Mutating a nanobody against an HTH cro/C1-type domain-containing protein

The starting design was a nanobody with this sequence: QVQLQESGGGLVQPGGSLRLSCAASGTSFFLLFMGWYRQAPGKERELVASIFSDGSTAYAESVEGRFTISRDNVKNTLYLQMNSLKPEDTAMYYCRDMLLDSWGQGTQVTVSS

Its target was an HTH cro/C1-type domain-containing protein, or one domain of it: MTGPELKQLRNDLSDALERKLTAADMAKLCGLPEQGGGDTIRRWEVSGPTPSATKVLRVLAMASERYPILEKFDIFDRHDVREEDRPAKRAAFRQQMRDEARRRLG

Co-folded model of the target and the binder:
Amino acid sequence: MTGPELKQLRNDLSDALERKLTAADMAKLCGLPEQGGGDTIRRWEVSGPTPSATKVLRVLAMASERYPILEKFDIFDRHDVREEDRPAKRAAFRQQMRDEARRRLG
Amino acid sequence: QVQLQESGGGLVQPGGSLRLSCAASGTSFFLLFMGWYRQAPGKERELVASIFSDGSTAYAESVEGRFTISRDNVKNTLYLQMNSLKPEDTAMYYCRDMLLDSWGQGTQVTVSS
């Protein structure tokens, strides 16, 4: 993930959560320290996040319909979810991600 | 990064119970898709139970009705309640974050008379 891609992700997550996310909000969602976490996000939006942070950011991206990671990842194979049920389960998961993110942000 | 640490394993008699815990640290993610796996000596690692973000669960047929997966999102902890334990449940048990593909180091469960 590049710096510009992370900046675009913050905008797309802001749309998904229906609130403007600050760099500090993104830091909170990534599990970064409260002190300096926002500065770290701003730096990553220029130079790119670390590989480990990219994994976390890809999971966050699942909250946005603009990132069809769930469809590519296909996590339902392990739960024997029928193909016809998967679109509804993906939508429910995406909404759960949004609800959890909102709750964590307060 | 995510760190997963299992605990609660041990030696137990057939018919006994154990509760495994998996503590997640270093992450602010939510335990959205988590699983317990086990590996018996000479066998491949197998999925025992999994829990998805909507609270739905899936179990291996061999443990259904005896094992219960649950989570506590406040404590960032995944649990496996194992009841009516049998000698064939003897294995190393692993916690996995299935979205991040992260594994714990395992806790040994031994069911022996």
């Amino acid at each position: 993930m590049t710096g510009p891609e992370l900046k675009q992700l913050r905008n797309d997550l802001s749309d998904a959560l229906e609130r403007k996310l600050t760099a500090a909000d993104m830091a909170k969602l990534c599990g970064l320290p409260e002190q300096g976490g926002g500065d770290t996000i701003r730096r990553w939006e220029v130079s790119g996040p670390t590989p480990s942070a990219t994994k976390v950011l890809r999971v966050l991206a699942m909250a946005s319909e603009r990132y069809p990671i769930l469809e590519k990842f296909d996590i339902f194979d392990r739960h024997d979810v029928r193909e016809e049920d998967r679109p509804a389960k993906r939508a429910a998961f995406r909404q759960q991600m949004r609800d959890e993110a909102r709750r964590r942000l307060g | 990064q995510v760190q997963l640490q299992e605990s609660g394993g041990g030696l137990v008699q057939p018919g006994g119970s154990l509760r495994l815990s998996c503590a997640a640290s270093g992450t602010s993610f939510f335990l959205l898709f988590m699983g317990w796996y086990r590996q018996a000596p000479g066998k491949e690692r197998e999925l025992v139970a999994s829990i998805f973000s909507d609270g739905s669960t899936a179990y291996a047929e061999s443990v259904e009705g005896r094992f219960t997966i649950s989570r506590d999102n406040v404590k960032n902890t995944l649990y496996l309640q194992m009841n009516s334990l049998k000698p064939e449940d003897t294995a190393m048990y692993y916690c996995r974050d299935m979205l991040l593909d992260s594994w714990g180091q395992g806790t040994q469960v031994t069911v022996s008379s």

All structures and outcomes described here were predicted by a model, and none was measured. Residues are numbered sequentially along each chain, without an antibody scheme, and every mutation is in the binder.

The nanobody set all three binding loops against a patch of target helices and loops. In CDR1, Phe30 lay against target Glu100 and Arg104, and Leu32 against target Phe93 and Met97. In CDR2, Ser50 hydrogen-bonded to target His79, Phe52 met target Ile75, Phe76 and Phe93, and Asp54 formed a salt bridge with target Lys89. In CDR3, Leu99 and Leu100 covered the surface around target Val59.

1. If Ser28→Asp, Phe29→Leu, Phe33→Tyr and Leu100→Phe were made, the model suggested, binding would be severely compromised. Ser28 had hydrogen-bonded to the backbone of target Leu29, while Phe33 and Leu100 had supplied packing. The variant could not be placed reliably, so the effects of added charge and bulk were inseparable. The starting design was kept.

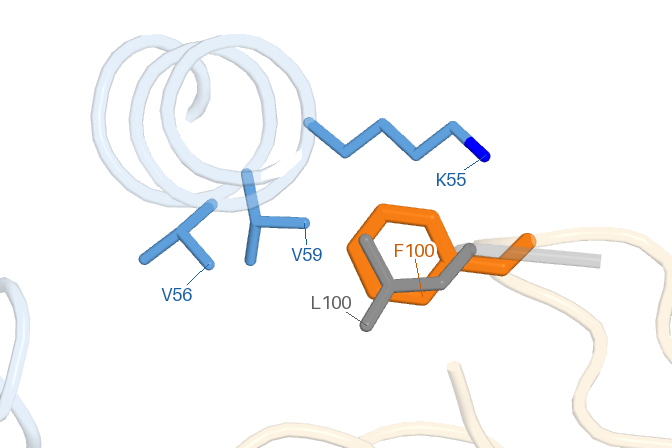
Leu100→Phe, with the old side chain gray, the new one orange, and target Lys55, Val56 and Val59 blue. The close-ups each come from a single predicted structure, whose polar contacts are dashed; some don't hold up in repeat predictions, and the text doesn't count them.

2. The binder was altered by Phe29→Ser and Leu32→Phe, and its predicted grip tightened. Phe32 kept the leucine's contacts with target Phe93 and Met97 and added Gln96 and Glu100, suggesting that a broad ring covered this helix better. Phe29 had only grazed the target, whereas Ser29 made a backbone hydrogen bond to target Arg104, as did binder Thr27. Both mutations were carried forward.

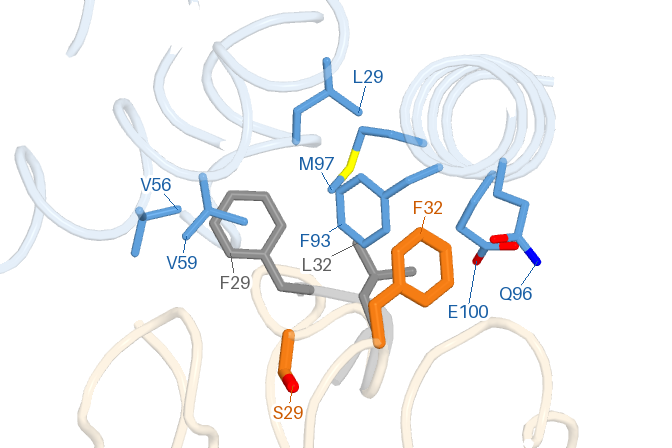
Leu32→Phe and Phe29→Ser, with target residues including Leu29, Phe93, Gln96, Met97 and Glu100.

3. With Phe52→Tyr and Leu100→Trp swapped in, the nanobody ended up a far weaker predicted binder, with no dependable pose. Phe52 had rested on target Ile75 and Phe76, and Leu100 on target Val56 and Val59. These nonpolar surfaces may have disfavored the hydroxyl, the bulky indole or both. Neither was kept.

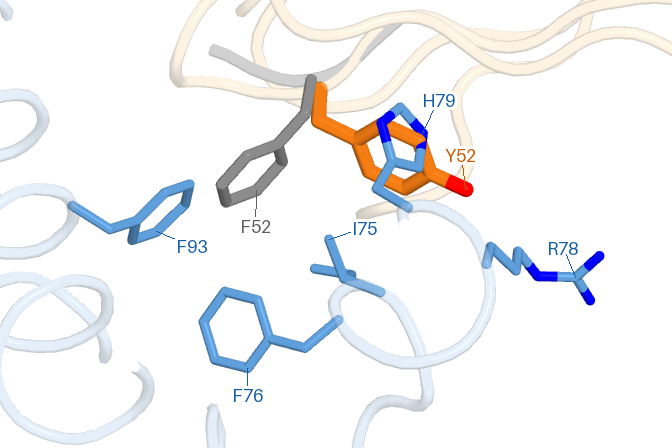
Phe52→Tyr laid onto the earlier pose, near target Ile75, Phe76, His79 and Phe93.

4. The Phe32→Lys variant was predicted to bind far worse than the best design so far. It gave up the ring that had spanned target Phe93, Gln96, Met97 and Glu100, and its placement became uncertain. A flexible, charged chain was probably a poor substitute for aromatic packing, even near a glutamate. Phe32 stayed.

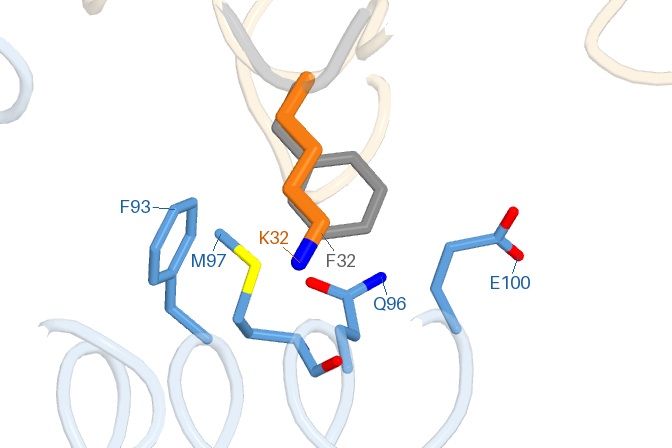
Phe32→Lys laid onto the earlier pose, near target Phe93, Gln96, Met97 and Glu100.

5. According to the model, Thr27→Arg with Leu99→Met likely diminished binding. Met99 touched the same target residues as the leucine. Arg27 kept the backbone bond to target Arg104 but lost the threonine's hydrogen bonds to the backbone of target Lys28 and Gly31. Binder Ser56 also lost a bond to target His79, and binder Arg96 neared the like-charged target Arg78. Any of these could have contributed, and the pair was dropped.

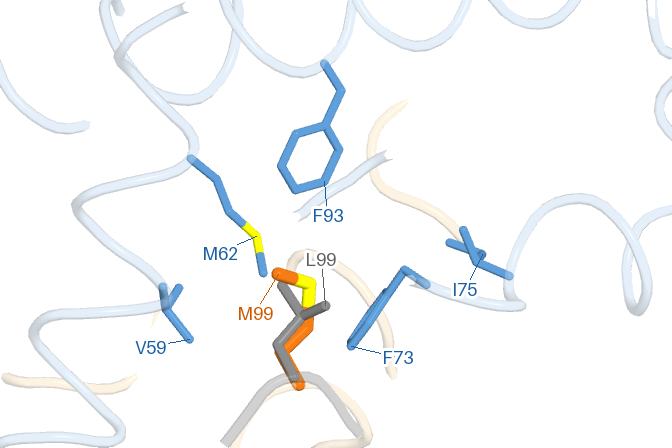
Leu99→Met among target Val59, Met62, Phe73, Ile75 and Phe93.

6. Modelling placed Phe33→Thr with Leu99→Met far below the best design so far, and neither was adopted. Phe33 had leaned on target Ile75, which a short, polar threonine might not cover. No trustworthy pose emerged to test that idea, and the methionine may have shared responsibility.

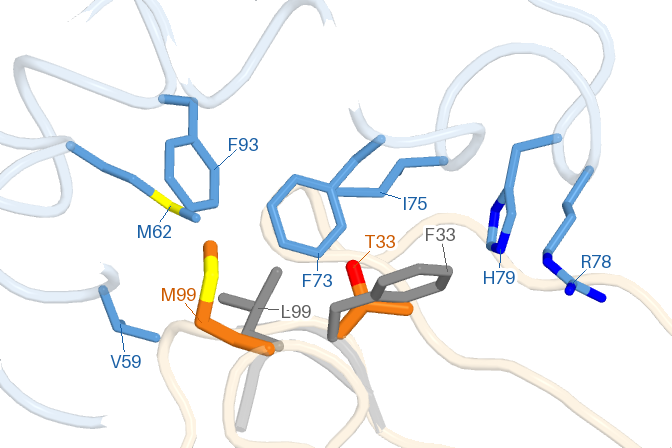
Leu99→Met and Phe33→Thr laid onto the earlier pose, near target Val59, Met62, Phe73 and Ile75.

7. If Phe30→Trp were made, binding would probably improve, by the model's estimate. The tryptophan retained the phenylalanine's contacts with target Leu60, Met97, Glu100 and Arg104 and also reached Leu29 and Ala101. The larger ring apparently filled the space between helices well enough to outweigh losses elsewhere, including the bond from binder Ser29 to target Arg104. Trp30 was carried forward.

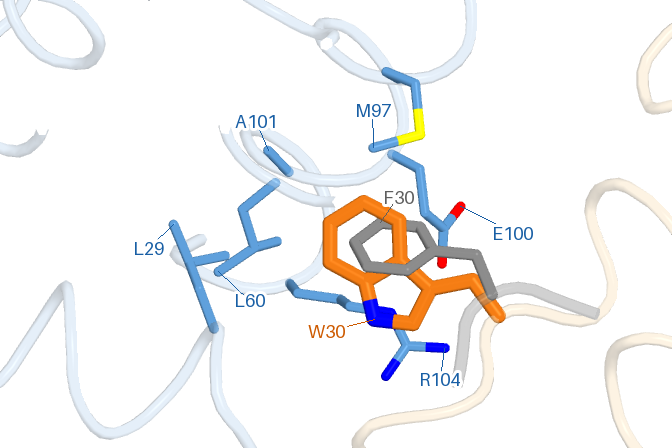
Phe30→Trp among target Leu29, Leu60, Met97, Glu100, Ala101 and Arg104.

8. The binder was altered by Phe33→Gly, Ala58→Ser, Met98→Ile and Leu99→Ser, and its modelled grip loosened greatly. Leu99 had nestled among target Val59, Met62, Phe73 and Phe93. Serine there and glycine at 33 removed much nonpolar surface, a plausible cause, although the variant had no reliable pose. All four were discarded.

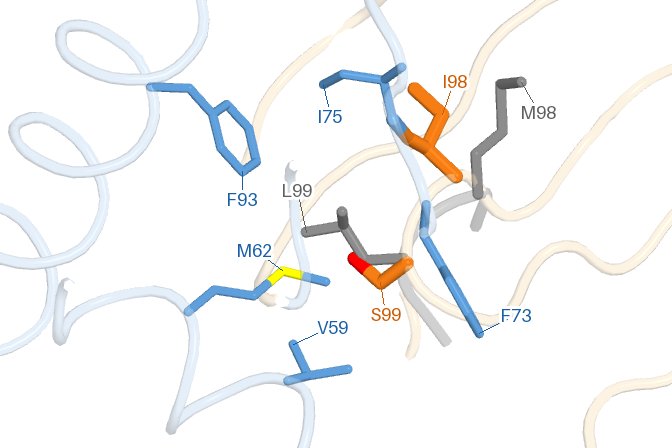
Leu99→Ser and Met98→Ile near target Val59, Met62, Phe73, Ile75 and Phe93.

9. Swapping in Phe33→Leu, Phe52→Met, Thr57→Glu and Met98→Lys gave a stronger predicted binder. Met98 had scarcely reached target Phe73, but Lys98 formed a salt bridge with target Asp77. Leu33 preserved the contact with target Ile75, Met52 kept target Phe76 while exchanging Ile75 for His79, and Glu57 merely brushed target His79. The charge pair was an attractive explanation, though it was not tested alone. All four were retained.

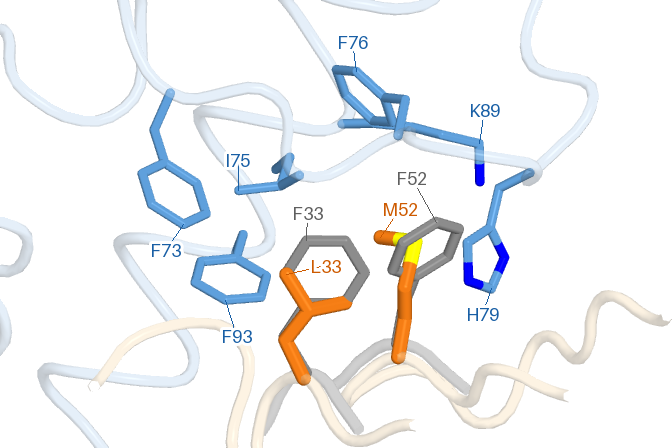
Phe52→Met and Phe33→Leu near target Phe73, Ile75, Phe76 and His79.

10. The Phe32→Ile variant was expected to bind far worse. Whereas the ring had touched target Phe93, Gln96, Met97 and Glu100, isoleucine reached only Met97. Hydrophobicity alone seemed insufficient without the ring's reach and flat face, so Phe32 remained.

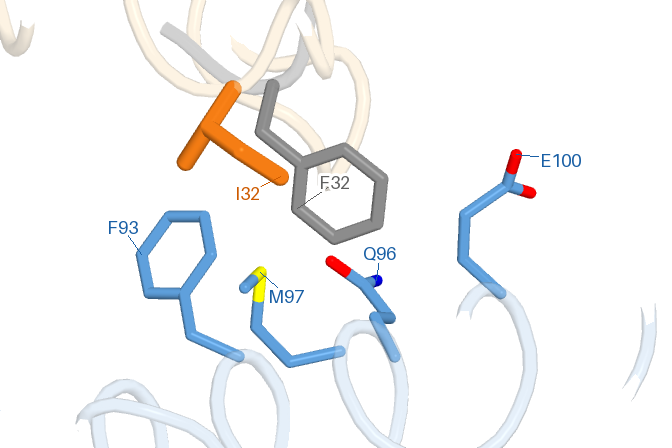
Phe32→Ile beside target Phe93, Gln96, Met97 and Glu100.

11. From what the model said, Trp30→Phe, Leu99→Val, Leu100→Ser and Asp101→Trp likely diminished binding sharply. Three hydrophobic contact residues shrank, while an aspartate at the fringe of target Lys55 became bulky. Lost packing was a reasonable guess, but no clear pose supported it. The variant was set aside.

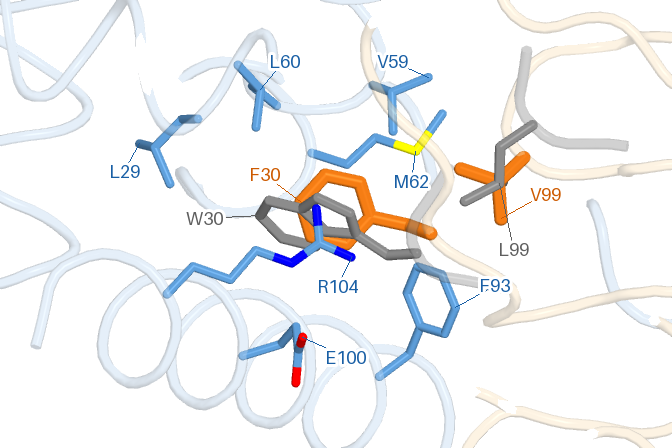
Trp30→Phe and Leu99→Val near target Leu29, Val59, Leu60, Met62, Phe93 and Arg104.

12. The prediction for Gly26→Asp with Ser53→Tyr placed it above the best design so far. Ser53 had touched target Phe93 and hydrogen-bonded to target Gln96. Tyr53 kept both partners, bonding to Gln96 through its own backbone, and also lay on target Ala92 and hydrogen-bonded to the backbone of target Lys89. A ring with a polar tip seemed to suit this helix. Asp26 made no lasting contact, although a contribution could not be excluded. Both were carried forward.

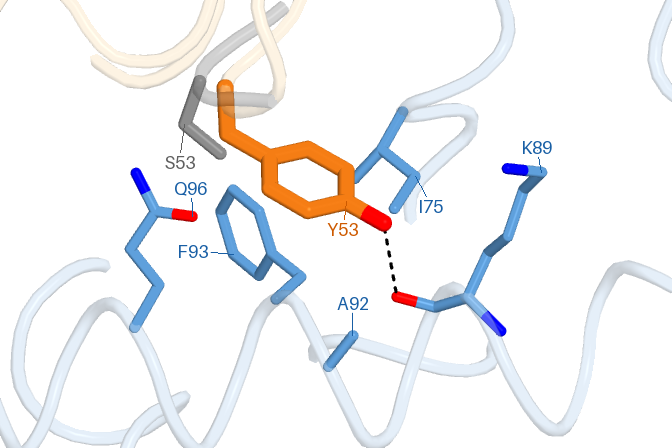
Ser53→Tyr beside target Ile75, Lys89, Ala92, Phe93 and Gln96.

13. If Trp30→Phe, Phe32→Tyr, Tyr53→Ser and Gly55→Glu were made, predicted binding would be badly compromised. Phe30 no longer reached target Leu29, Met97 or Ala101, and Ser53 lost target Lys89 and Ala92. Tyr32 gained a hydrogen bond to the backbone of target Gln96, and Glu55 found no stable partner. Reduced packing probably outweighed the new bond, and none was kept.

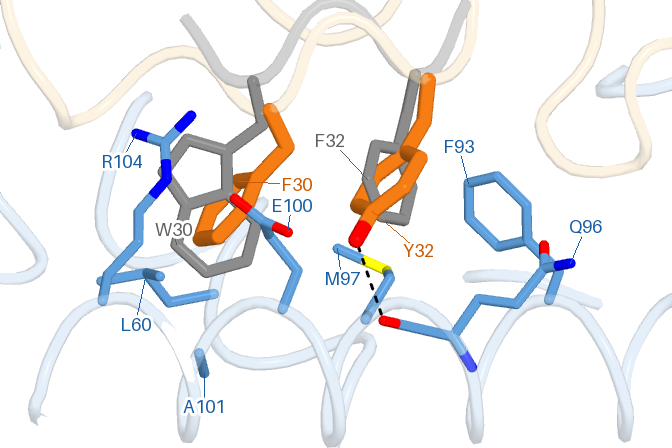
Trp30→Phe and Phe32→Tyr near target Leu60, Phe93, Gln96, Met97, Ala101 and Arg104.

14. The binder was altered by Ser50→Asn, Ser56→Asn, Lys98→Met and Leu99→Ile, and its computed grip loosened greatly. Asn50 and Ile99 kept their predecessors' partners, and Asn56 stayed peripheral. The clearest loss was the salt bridge to target Asp77, which methionine cannot form, though that might not explain so large a decline. The variant was dropped.

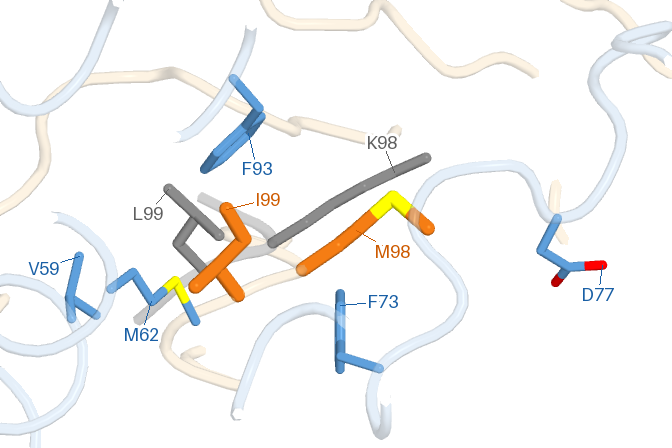
Leu99→Ile and Lys98→Met near target Val59, Met62, Phe73, Asp77 and Phe93.

15. With Ile51→Leu and Lys98→Thr swapped in, the nanobody ended up a weaker predicted binder. Position 51 only skimmed target His79 either way. Thr98 lost the salt bridge to target Asp77, and binder Tyr53 lost its backbone bond to target Gln96. This again suggested value in a long, positive side chain at 98, and neither mutation was kept.

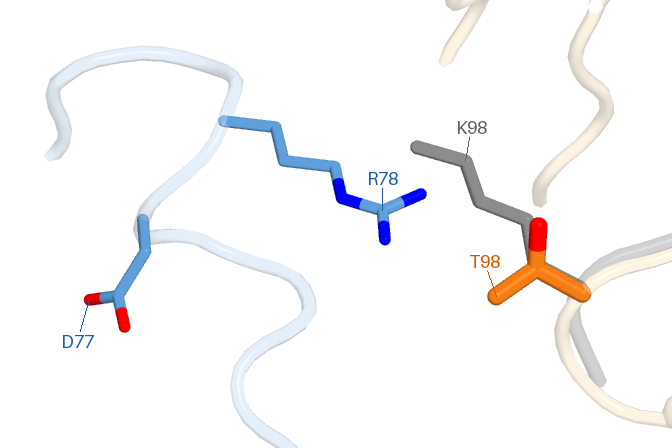
Lys98→Thr beside target Asp77 and Arg78.

16. The variant carrying Asp54→Glu and Leu100→Ile was predicted to bind worse, and was discarded. Glu54 still paired with target Lys89, and Ile100 still rested on target Val56 and Val59. The contacts did not explain the decline.

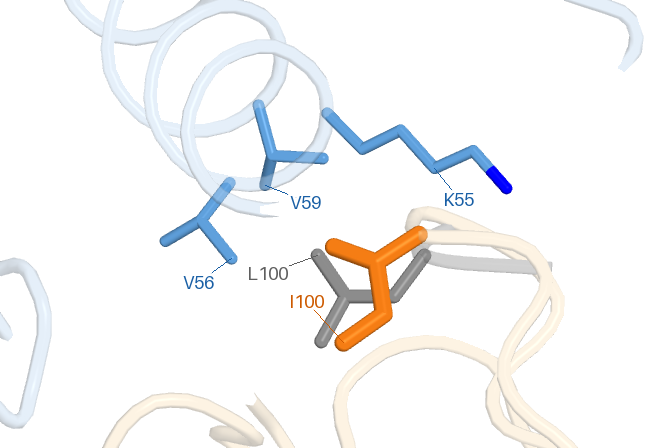
Leu100→Ile beside target Lys55, Val56 and Val59.

17. According to the model, Thr27→His, Ser50→Thr, Tyr53→Ile and Leu100→Phe likely diminished binding severely. Isoleucine lacked the ring and hydroxyl that Tyr53 had offered near target Lys89 and Ala92, and Phe100 may have crowded target Val56 and Val59. With the pose uncertain, these remained conjectures. None was adopted.

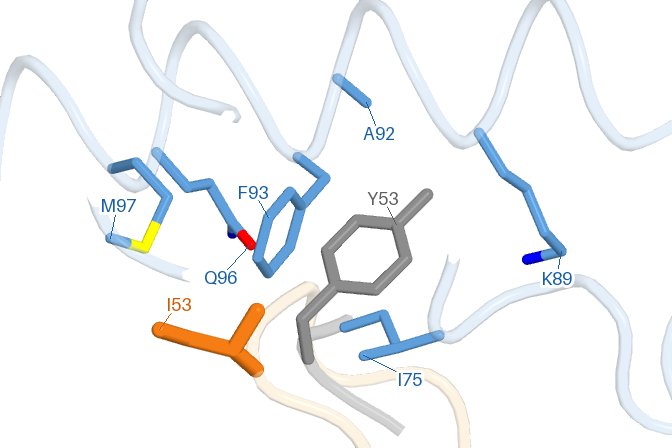
Tyr53→Ile near target Lys89, Ala92, Phe93 and Gln96.

18. Modelling placed Phe32→Tyr, Leu33→Val, Ile51→Arg and Tyr53→Phe far below the best design so far. The shorter Val33 lost target Phe73 and Ile75, and Arg51 had no consistent target partner. Phe53 packed toward target Ile75 and Phe76 but lost the tyrosine's hydrogen bonds. The bond from Tyr32 to the backbone of target Gln96 apparently did not compensate, and the variant was set aside.

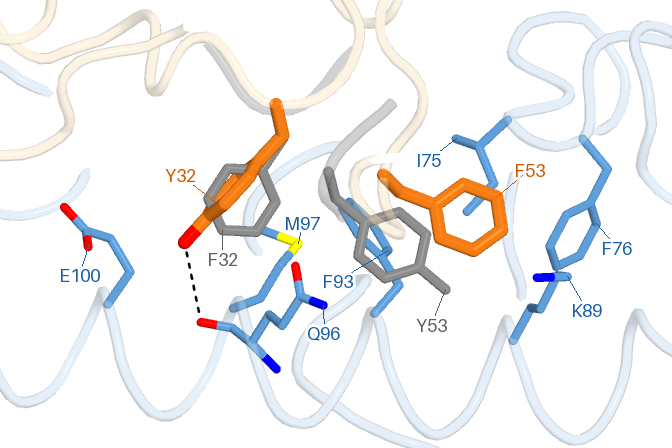
Tyr53→Phe and Phe32→Tyr near target Ile75, Phe76, Lys89, Phe93 and Gln96.

The best design overall was variant 12, predicted to bind far better than the start: QVQLQESGGGLVQPGGSLRLSCAASDTSSWLFLMGWYRQAPGKERELVASIMYDGSEAYAESVEGRFTISRDNVKNTLYLQMNSLKPEDTAMYYCRDKLLDSWGQGTQVTVSS

It carried Gly26→Asp, Phe29→Ser, Phe30→Trp, Leu32→Phe, Phe33→Leu, Phe52→Met, Ser53→Tyr, Thr57→Glu and Met98→Lys.

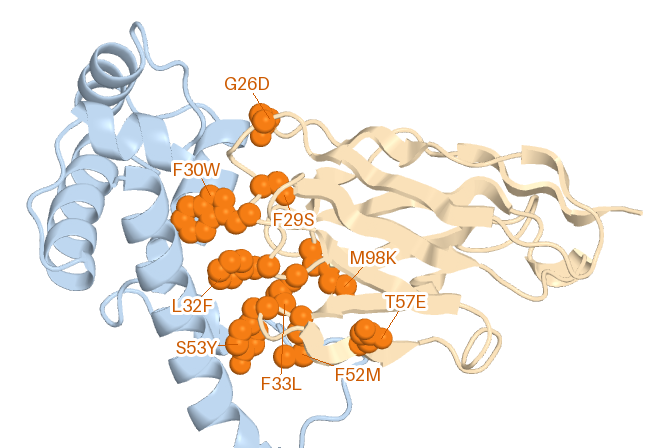
The final complex, with the target pale blue, the binder pale orange and side chains that differ from the start as orange spheres.

Against this target, the predictions favored broad aromatic side chains in CDR1. Single mutations supported tryptophan at binder position 30, among target Leu29, Leu60 and Ala101, and phenylalanine at 32, across target Phe93 and Met97. Combined mutations suggested tyrosine at 53 for both packing and hydrogen bonding, and lysine at 98 opposite target Asp77. Binder Leu33, Met52, Leu99 and Leu100 completed the main nonpolar surface, while Ser50 and Asp54 supplied polar links to target His79 and Lys89.

The predictions disfavored lysine or isoleucine at binder position 32. Less certainly, because other mutations came along, they argued against shrinking Trp30, placing small residues at 33, removing the charge at 98, or replacing Tyr53, Leu99 or Leu100, even with similar side chains.